Substitutions at the interface of a minibinder and a lipocalin-like protein

The starting design is an 88-residue minibinder that rests two helices against a lipocalin-like domain-containing protein from Bacteroidota, at a site made mostly of β-strands. All structures and binding outcomes here come from computational prediction; none has been measured experimentally.

Target sequence: MKNLFIALLTITFFITACSKEKKTLKNIAGQWNVTSSTVHLSSGSTTDLLGQNNIIMDFQSCESGSTCNVYTNTTIASTSTTNIDTSTYIVSENSGATTGFIITINDTTQYGISTLTSSEMTLTNPVGESQSGGAVAAGAGTDMTIITLAKL

Starting design: MSYFKRIEAFKELYREIAKKSSNKDQAAKLAKIFIELVNELGKIGGDEALFRKLVRKAAKEIAKIFPDIKEEEIAEILLKVLKKAESQ

In silico complex, binder last:
């Protein structure tokens, strides 16, 4: 009886952790329209890195701890020319991010996932930075990137 | 240069060059030059001649803001930052 309770509690914890991670990976995979891409400079200024372009990020299906591809399709408004570039991404747990997960791009740049639903995603760099303020803001000597995405 | 790399290149260009600025107006002009540069780098597909042409154009514009720094020195800083961003 005692060993059965311990085994059930252990199984319940593993199932819950695996479910959240699998749901997160499933929500990230697919095509996303970039609705906003900004850098909040340490000077206090905000710079727009989207402009009039149509940017679609296609996050290939990914397993936990695996390196996967994300394709960025940029359609330039003035010429209707489309360019595709490739980056790598890895999703991992990180308690510094609001959702508890980060995306590491090109093995170098960590983005906190601050919002993730089936239809919306927000990526912030550095991890743990907040647009609404906190202990660390862009104007405090750190430049902050915010990318917002809507699922297609 | 990939979109994510262009974001990091912009931030590093700003850190390396705009911190030398004495006022907000200069920093705003520099940011505008940097965003134009990284946007154009997304269009050239690795063409080395076009890359160098874009760097020289940006260095010339920055030199107008910092007349006591040689255009060649500015171009070297731009090349160093952009080559680093591309390699990552």
């Amino acid at each position: 009886m005692k060993n059965l309770f311990i085994a059930l509690l252990t199984i319940t914890f593993f199932i819950t952790a695996c479910s959240k991670e699998k749901k997160t990976l499933k929500n990230i995979a697919g095509q996303w329209n970039v609705t906003s891409s900004t850098v909040h400079l340490s000077s206090g200024s905000t710079t727009d890195l989207l402009g009039q372009n149509n940017i679609i990020m296609d996050f290939q299906s990914c397993e936990s701890g695996s390196t996967c591809n994300v394709y960025t399709n940029t359609t330039i408004a003035s010429t209707s020319t489309t360019n595709i570039d490739t980056s790598t991404y890895i999703v991992s747990e990180n308690s510094g991010a609001t959702t508890g997960f980060i995306i590491t791009i090109n093995d170098t740049t960590q983005y906190g996932i601050s919002t993730l639903t089936s239809s919306e995603m927000t990526l912030t760099n550095p991890v743990g930075e907040s647009q609404s303020g906190g202990a660390v803001a862009a104007g405090a000597g750190t430049d902050m990137t915010i990318i917002t995405l809507a699922k297609l | 240069m990939s979109y994510f790399k262009r974001i990091e290149a912009f931030k590093e260009l700003y850190r390396e060059i705009a911190k030398k600025s004495s006022n907000k107006d200069q920093a705003a002009k520099l940011a505008k030059i940097f965003i134009e540069l990284v946007n154009e780098l997304g269009k050239i597909g690795g063409d080395e001649a076009l890359f160098r042409k874009l760097v020289r154009k940006a260095a010339k514009e920055i030199a107008k803001i910092f007349p006591d720094i040689k255009e060649e020195e500015i171009a070297e800083i731009l090349l160093k930052v952009l080559k680093k961003a591309e390699s990552q």

The binder's first helix makes most of the contacts. Its Tyr3 and Phe4 lie against target Met57 and nearby hydrophobic residues, its Ile7, Phe10 and Lys11 continue across the strands, and its Tyr14 and Arg15 reach target loops. From the second helix, binder Ile35 meets target Thr47 and Leu49, and binder Lys43 meets target Ile76. Each variant carries substitutions in the binder and is compared with the incumbent, the best design so far.

The first variant, p.Phe4Leu with p.Ala31Met, is computed to be strongly unfavorable. Leu4 keeps the ring's target partners, Met57, Ile105 and Tyr111, but neighboring Tyr3 loses target Met57, Thr72 and Asp85. Met31 only grazes target Leu41. The smaller leucine may fill the hydrophobic site less well, although methionine could share the blame.

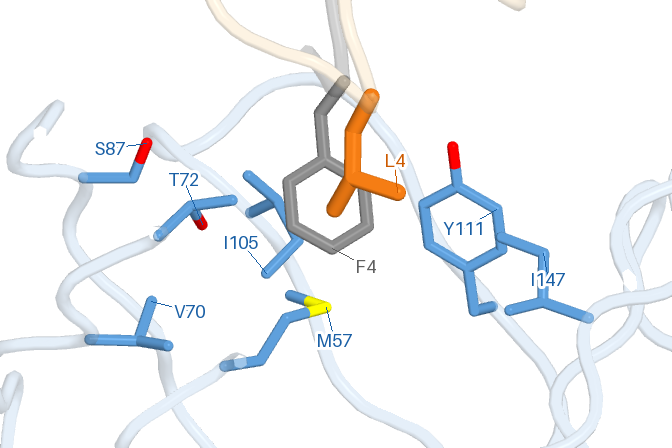
The p.Phe4Leu site with target Met57, Ile105 and Tyr111, showing the old side chain in gray, the new one in orange and target residues in blue. Here and below, any dashes link polar atoms that lie close in one sampled model; a bond that most other predictions lack is treated as absent in the text.

Pairing p.Phe4Leu with p.Gln88Asp is predicted to destabilize the complex greatly. Binder residue 88 hardly reaches the target in either form. Tyr3 again loses target Met57 and Asp85, and new hydrogen bonds from binder Glu8 to target Tyr111 and Thr145 do not compensate. The shared leucine is the likely cause.

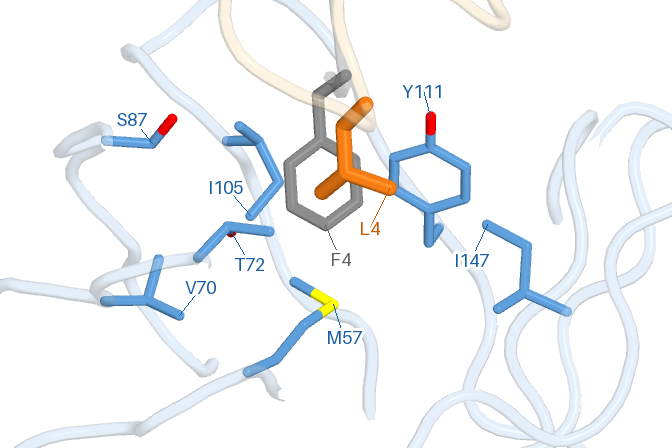
The p.Phe4Leu substitution among target Met57, Val70, Ile105 and Tyr111.

The combination of p.Phe4Ile and p.Gln88Asn is computed to be highly unfavorable. Ile4 retains the same partners and Asn88 settles against target Thr108, but Tyr3 leaves target Met57 and Tyr14 loses its hydrogen bond to target Ser43. Hydrophobicity alone seems insufficient at position 4, where a broad, flat ring may seat the helix better.

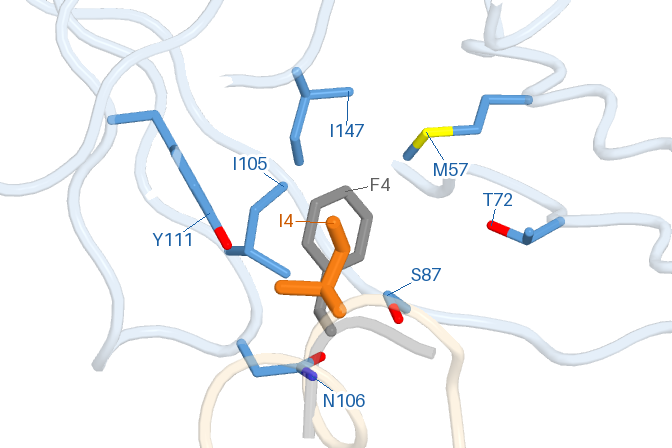
The p.Phe4Ile substitution beside target Met57, Ile105 and Tyr111.

Together, p.Tyr3Leu and p.Gly42Asp are predicted to stabilize the complex. Leu3 gives up tyrosine's hydrogen bonds to target Ser37 and the Leu49 backbone, but keeps Ile55 and Met57 and now lies against Val34 and Ser37. Binder Ser2 takes over the backbone hydrogen bond to target Asp85, and Asp42 rests on target Asn83, which glycine scarcely reached. Either a better nonpolar fit or the added side chain could explain the gain. Both substitutions pass into the new incumbent.

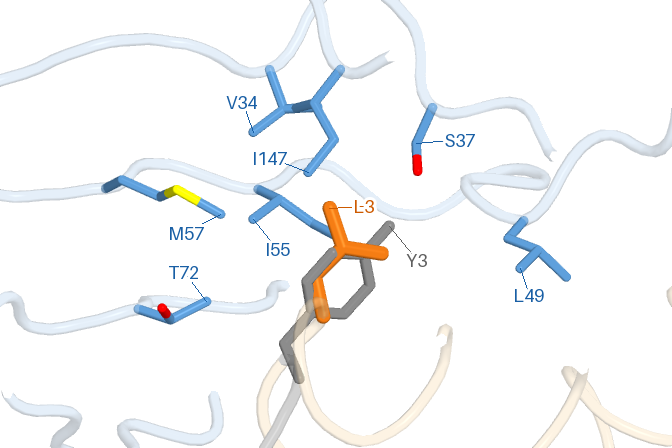
The p.Tyr3Leu substitution with target Val34, Ser37, Ile55 and Met57.

With p.Phe4Tyr and p.Ile7Val, the variant is computed to be strongly unfavorable. Tyr4 forms hydrogen bonds to target Ser87 and Asn106 but leaves Met57 and Ile147, and the shorter Val7 also loses target Ile147. The hydroxyl may draw the ring toward polar partners at the expense of nonpolar burial.

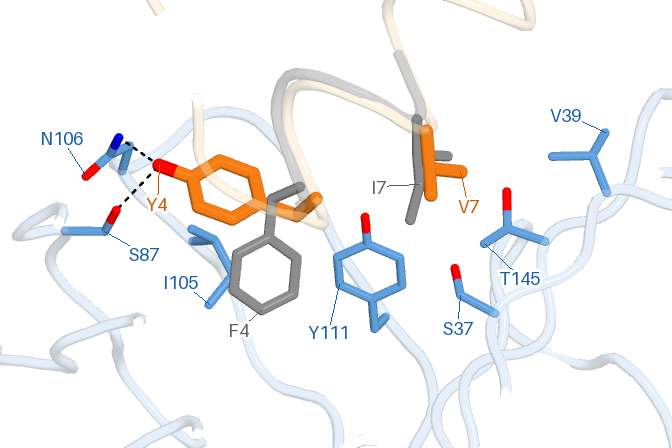
The p.Phe4Tyr and p.Ile7Val substitutions near target Ser87, Asn106, Tyr111 and Thr145.

The pair p.Asn39Val and p.Ile69Leu is computed to be neutral, so the incumbent stands. The binder's new valine keeps target Ile76 but cannot hydrogen-bond to target Asn53, a role that binder Arg6 picks up. Binder residue 69 has no lasting target contact in either form.

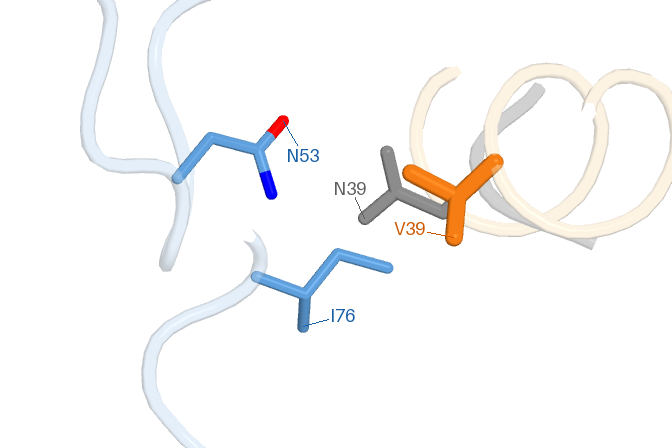
The p.Asn39Val substitution beside target Asn53 and Ile76.

Introducing p.Leu3Phe and p.Ala31Arg is predicted to destabilize the complex severely. Phe3 touches target Thr72, as tyrosine did, and abandons Val34 and Ser37. Arg31 trades target Thr47 for Leu49 and the Asp48 backbone, while binder Ile35 loses target Leu49. The ring may fit less well than leucine, or arginine may crowd the second helix.

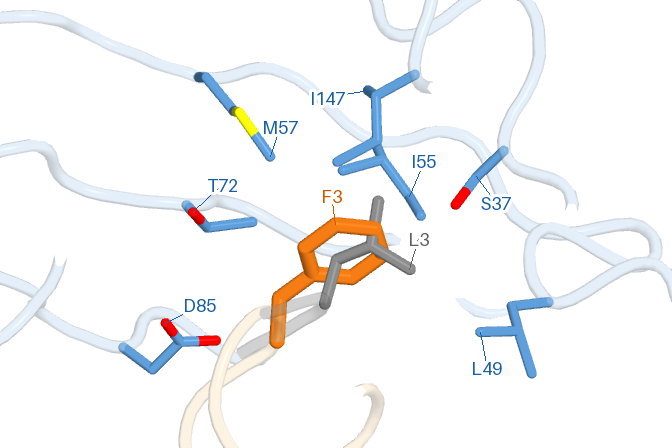
The p.Leu3Phe substitution with target Ile55, Met57, Thr72 and Asp85.

No appreciable change is predicted for p.Ser2Asp with p.Ile35Val, and neither is kept. Asp2 exchanges the backbone hydrogen bond to target Asp85 for a hydrogen bond to target Ser87. Val35 still reaches target Leu49, suggesting that a smaller branched side chain suffices there.

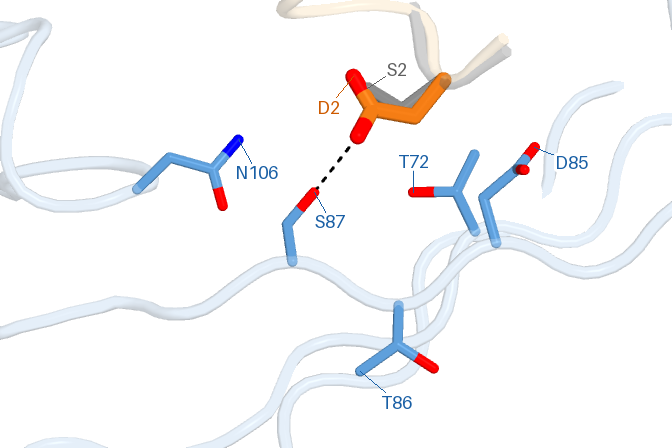
The p.Ser2Asp substitution near target Thr72, Asp85 and Ser87.

A variant carrying p.Arg6Pro and p.Glu8Arg is computed to be very unfavorable. The binder adopts a different pose, in which neither new residue holds a target contact. The original residues only skimmed the target, so their contacts explain little. Proline lacks the amide hydrogen needed for helical hydrogen bonding and may distort the first helix.

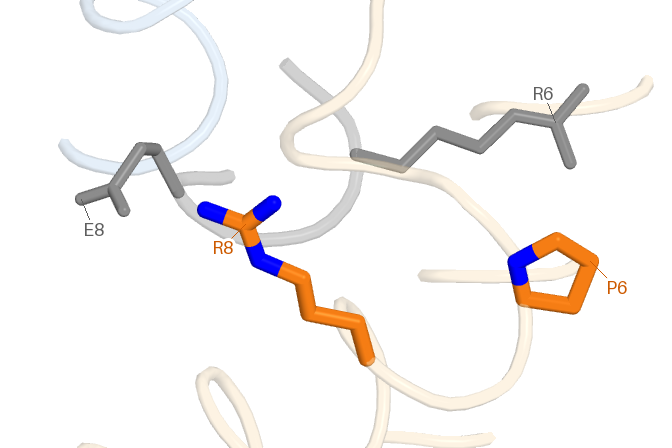
The p.Arg6Pro and p.Glu8Arg substitutions, with the old binder superimposed on the new pose and no target residue near enough to draw.

The substitutions p.Tyr14Leu and p.Ala31Gly are predicted to destabilize the complex. Leu14 cannot hydrogen-bond to target Ser43 and only brushes Leu41, while Gly31 largely releases target Thr47. Binder Arg15 also loses its salt bridge to target Asp143. Both replacements are smaller and probably loosen this end of the interface.

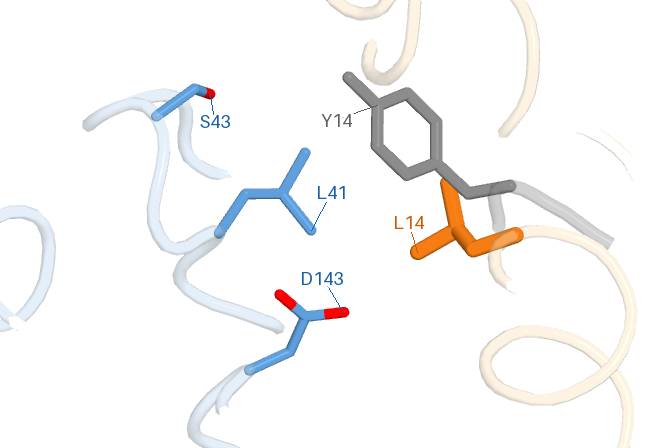
The p.Tyr14Leu substitution with target Leu41, Ser43 and Asp143.

For p.Ala31Pro with p.Ile35Phe, the computed effect is strongly unfavorable. Pro31 still meets target Thr47, but Phe35 replaces firm contact with target Leu49 by glancing contacts along that loop. Proline may strain the second helix, and the ring may be too bulky for a place where isoleucine and valine fit.

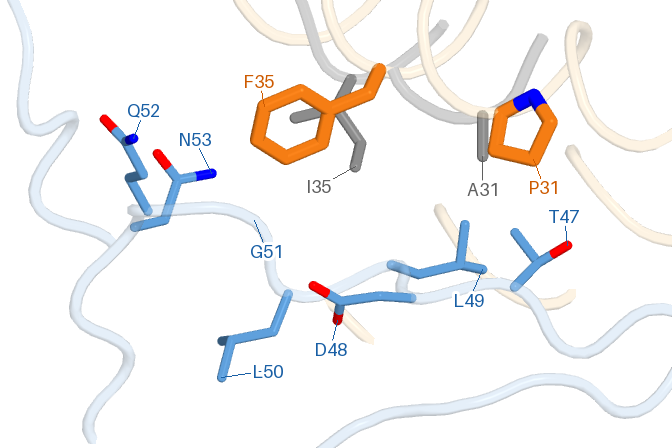
The p.Ala31Pro and p.Ile35Phe substitutions along target residues Thr47 to Asn53.

Combining p.Phe10Tyr with p.Lys11His is predicted to destabilize the complex substantially. Tyr10 keeps target Leu49 but loses Leu41 and Thr47. His11 stays against target Val39 and Asp143 and shifts its hydrogen bond from Asn125 to Thr145. The larger contact loss is at position 10, where a hydroxyl may suit the mostly nonpolar surroundings poorly.

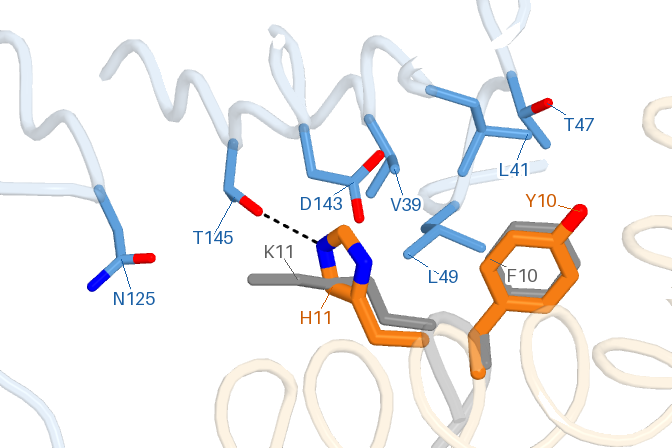
The p.Phe10Tyr and p.Lys11His substitutions near target Val39, Leu49, Asp143 and Thr145.

The variant with p.Phe10Met and p.Arg15Asn is computed to be markedly unfavorable. Met10, like tyrosine, retains only target Leu49, and the short, neutral Asn15 cannot preserve the salt bridge to target Asp143. Nonpolar packing and charge pairing are lost together, so their costs cannot be separated.

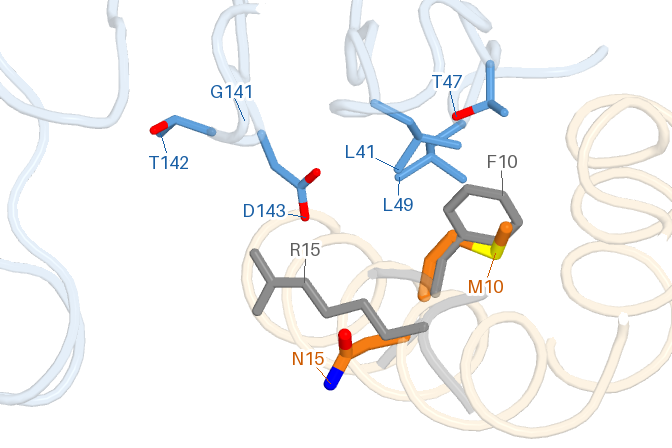
The p.Phe10Met and p.Arg15Asn substitutions with target Leu41, Thr47, Leu49 and Asp143.

Making both p.Phe4Leu and p.Phe10Asn is computed to be highly unfavorable. The binder cannot be placed on the target with confidence, so no new contacts can be described. Removing both rings plausibly leaves too little hydrophobic surface to seat the first helix.

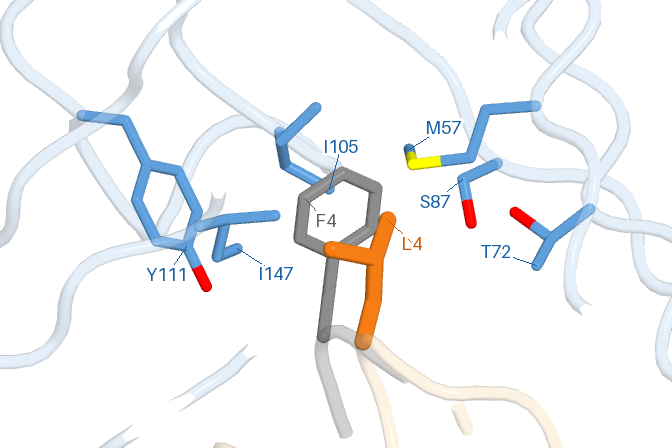
The p.Phe4Leu substitution with target Met57, Ile105, Tyr111 and Ile147.

The pair p.Lys11Leu and p.Lys43Leu is computed to be favorable. Leu11 forgoes lysine's hydrogen bond to target Asn125 but keeps Val39 and Asp143, and binder Phe10 now also reaches target Val39. Leu43 lies against target Ile76 and Thr81, whereas the incumbent's lysine merely grazed Thr79. Leucine suits a helix and can be buried without the cost of desolvating a charge, which may help at either site. Both substitutions are carried forward in the new incumbent.

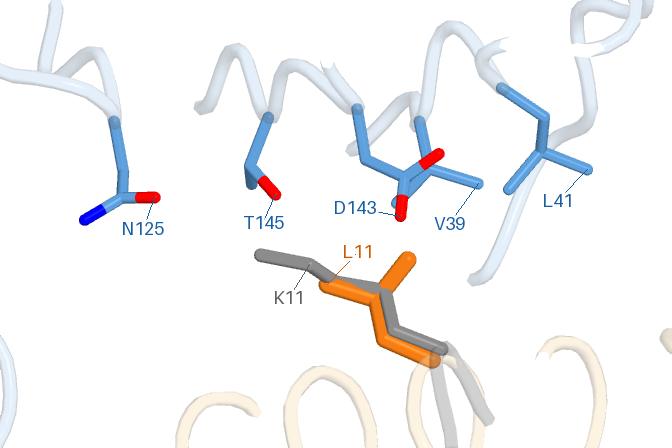
The p.Lys11Leu substitution with target Val39, Asn125 and Asp143.

Together, p.Leu3Lys and p.Phe10Asn are predicted to destabilize the complex greatly. The pose changes, and neither new residue keeps a stable target contact. Leu3 had covered target Val34, Ile55 and Met57, and Phe10 target Val39 and Leu49, surfaces that probably offer little to charged or polar side chains.

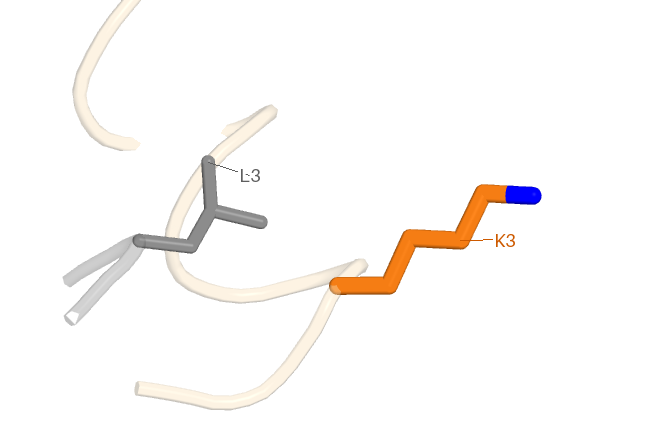
The p.Leu3Lys substitution, with the old binder overlaid on the new pose and no target residue close enough to show.

An unfavorable effect is computed for p.Tyr14Lys with p.Ala27Glu. Lys14 and Glu27 both lie against target Leu41, but the hydrogen bond to target Ser43 disappears. Lys14 forms a salt bridge with target Asp143 while binder Arg15 loses its own, so the ion pair is merely exchanged. As with leucine at position 14, the missing ring and hydroxyl may be the cost.

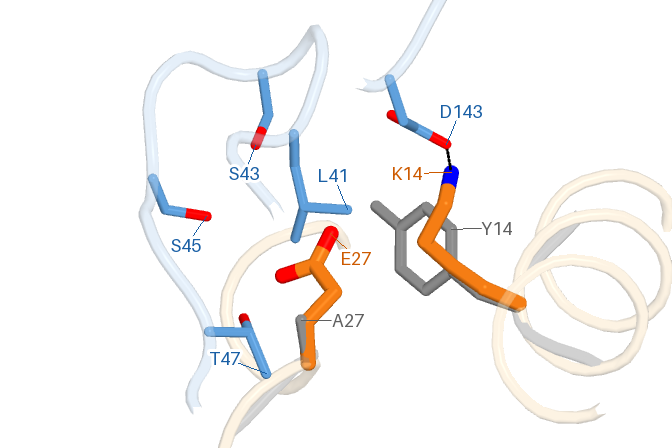
The p.Tyr14Lys and p.Ala27Glu substitutions near target Leu41, Ser43 and Asp143.

The combination of p.Asp25Gln and p.Ala28Lys is predicted to leave stability essentially unchanged, and the incumbent remains. Gln25 loses a faint contact with target Ser45, while the longer Lys28 rests on target Thr47. These peripheral changes appear to matter little.

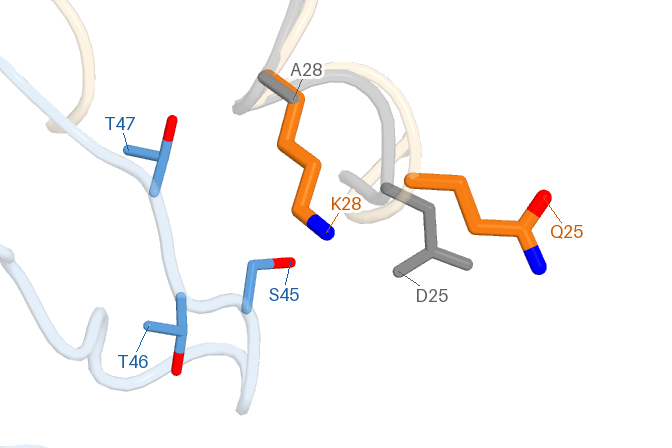
The p.Asp25Gln and p.Ala28Lys substitutions beside target Ser45, Thr46 and Thr47.

The best design overall carries p.Tyr3Leu, p.Lys11Leu, p.Gly42Asp and p.Lys43Leu. It is predicted to form a more stable complex than the starting design, and its interface is modelled with confidence.

Final design: MSLFKRIEAFLELYREIAKKSSNKDQAAKLAKIFIELVNELDLIGGDEALFRKLVRKAAKEIAKIFPDIKEEEIAEILLKVLKKAESQ

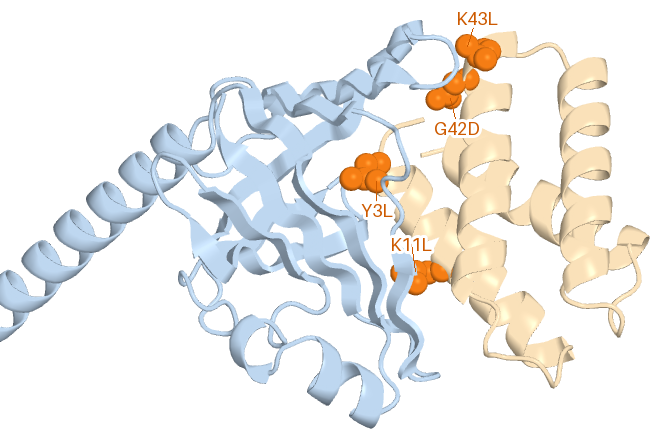
The whole final complex, with the target in pale blue, the binder in pale orange and side chains that differ from the start as orange spheres.

The predictions favor a binder that lays a continuous nonpolar helical face across this target's strands. Binder Leu3 covers target Val34, Ile55 and Met57; Phe4 covers Met57, Ile105, Tyr111 and Ile147; Ile7 meets Leu49 and Ile147; and Phe10 and Leu11 share Val39. Phenylalanine is best supported at positions 4 and 10, where every variant that replaces it is computed to be strongly unfavorable. At the polar edge, the predictions favor binder Tyr14, for target Leu41 and Ser43, and a positive charge at binder position 15 for target Asp143.

On the second helix, they favor alanine at position 31, isoleucine or valine at 35 against target Leu49, aspartate at 42 against target Asn83, and leucine at 43 against target Ile76 and Thr81. They disfavor proline in either helix, bulky residues at binder positions 31 and 35, and trading nonpolar packing for hydrogen bonds or charge at positions 3, 4 and 10. Because every substitution is tested with a partner, these preferences for single positions remain inferences.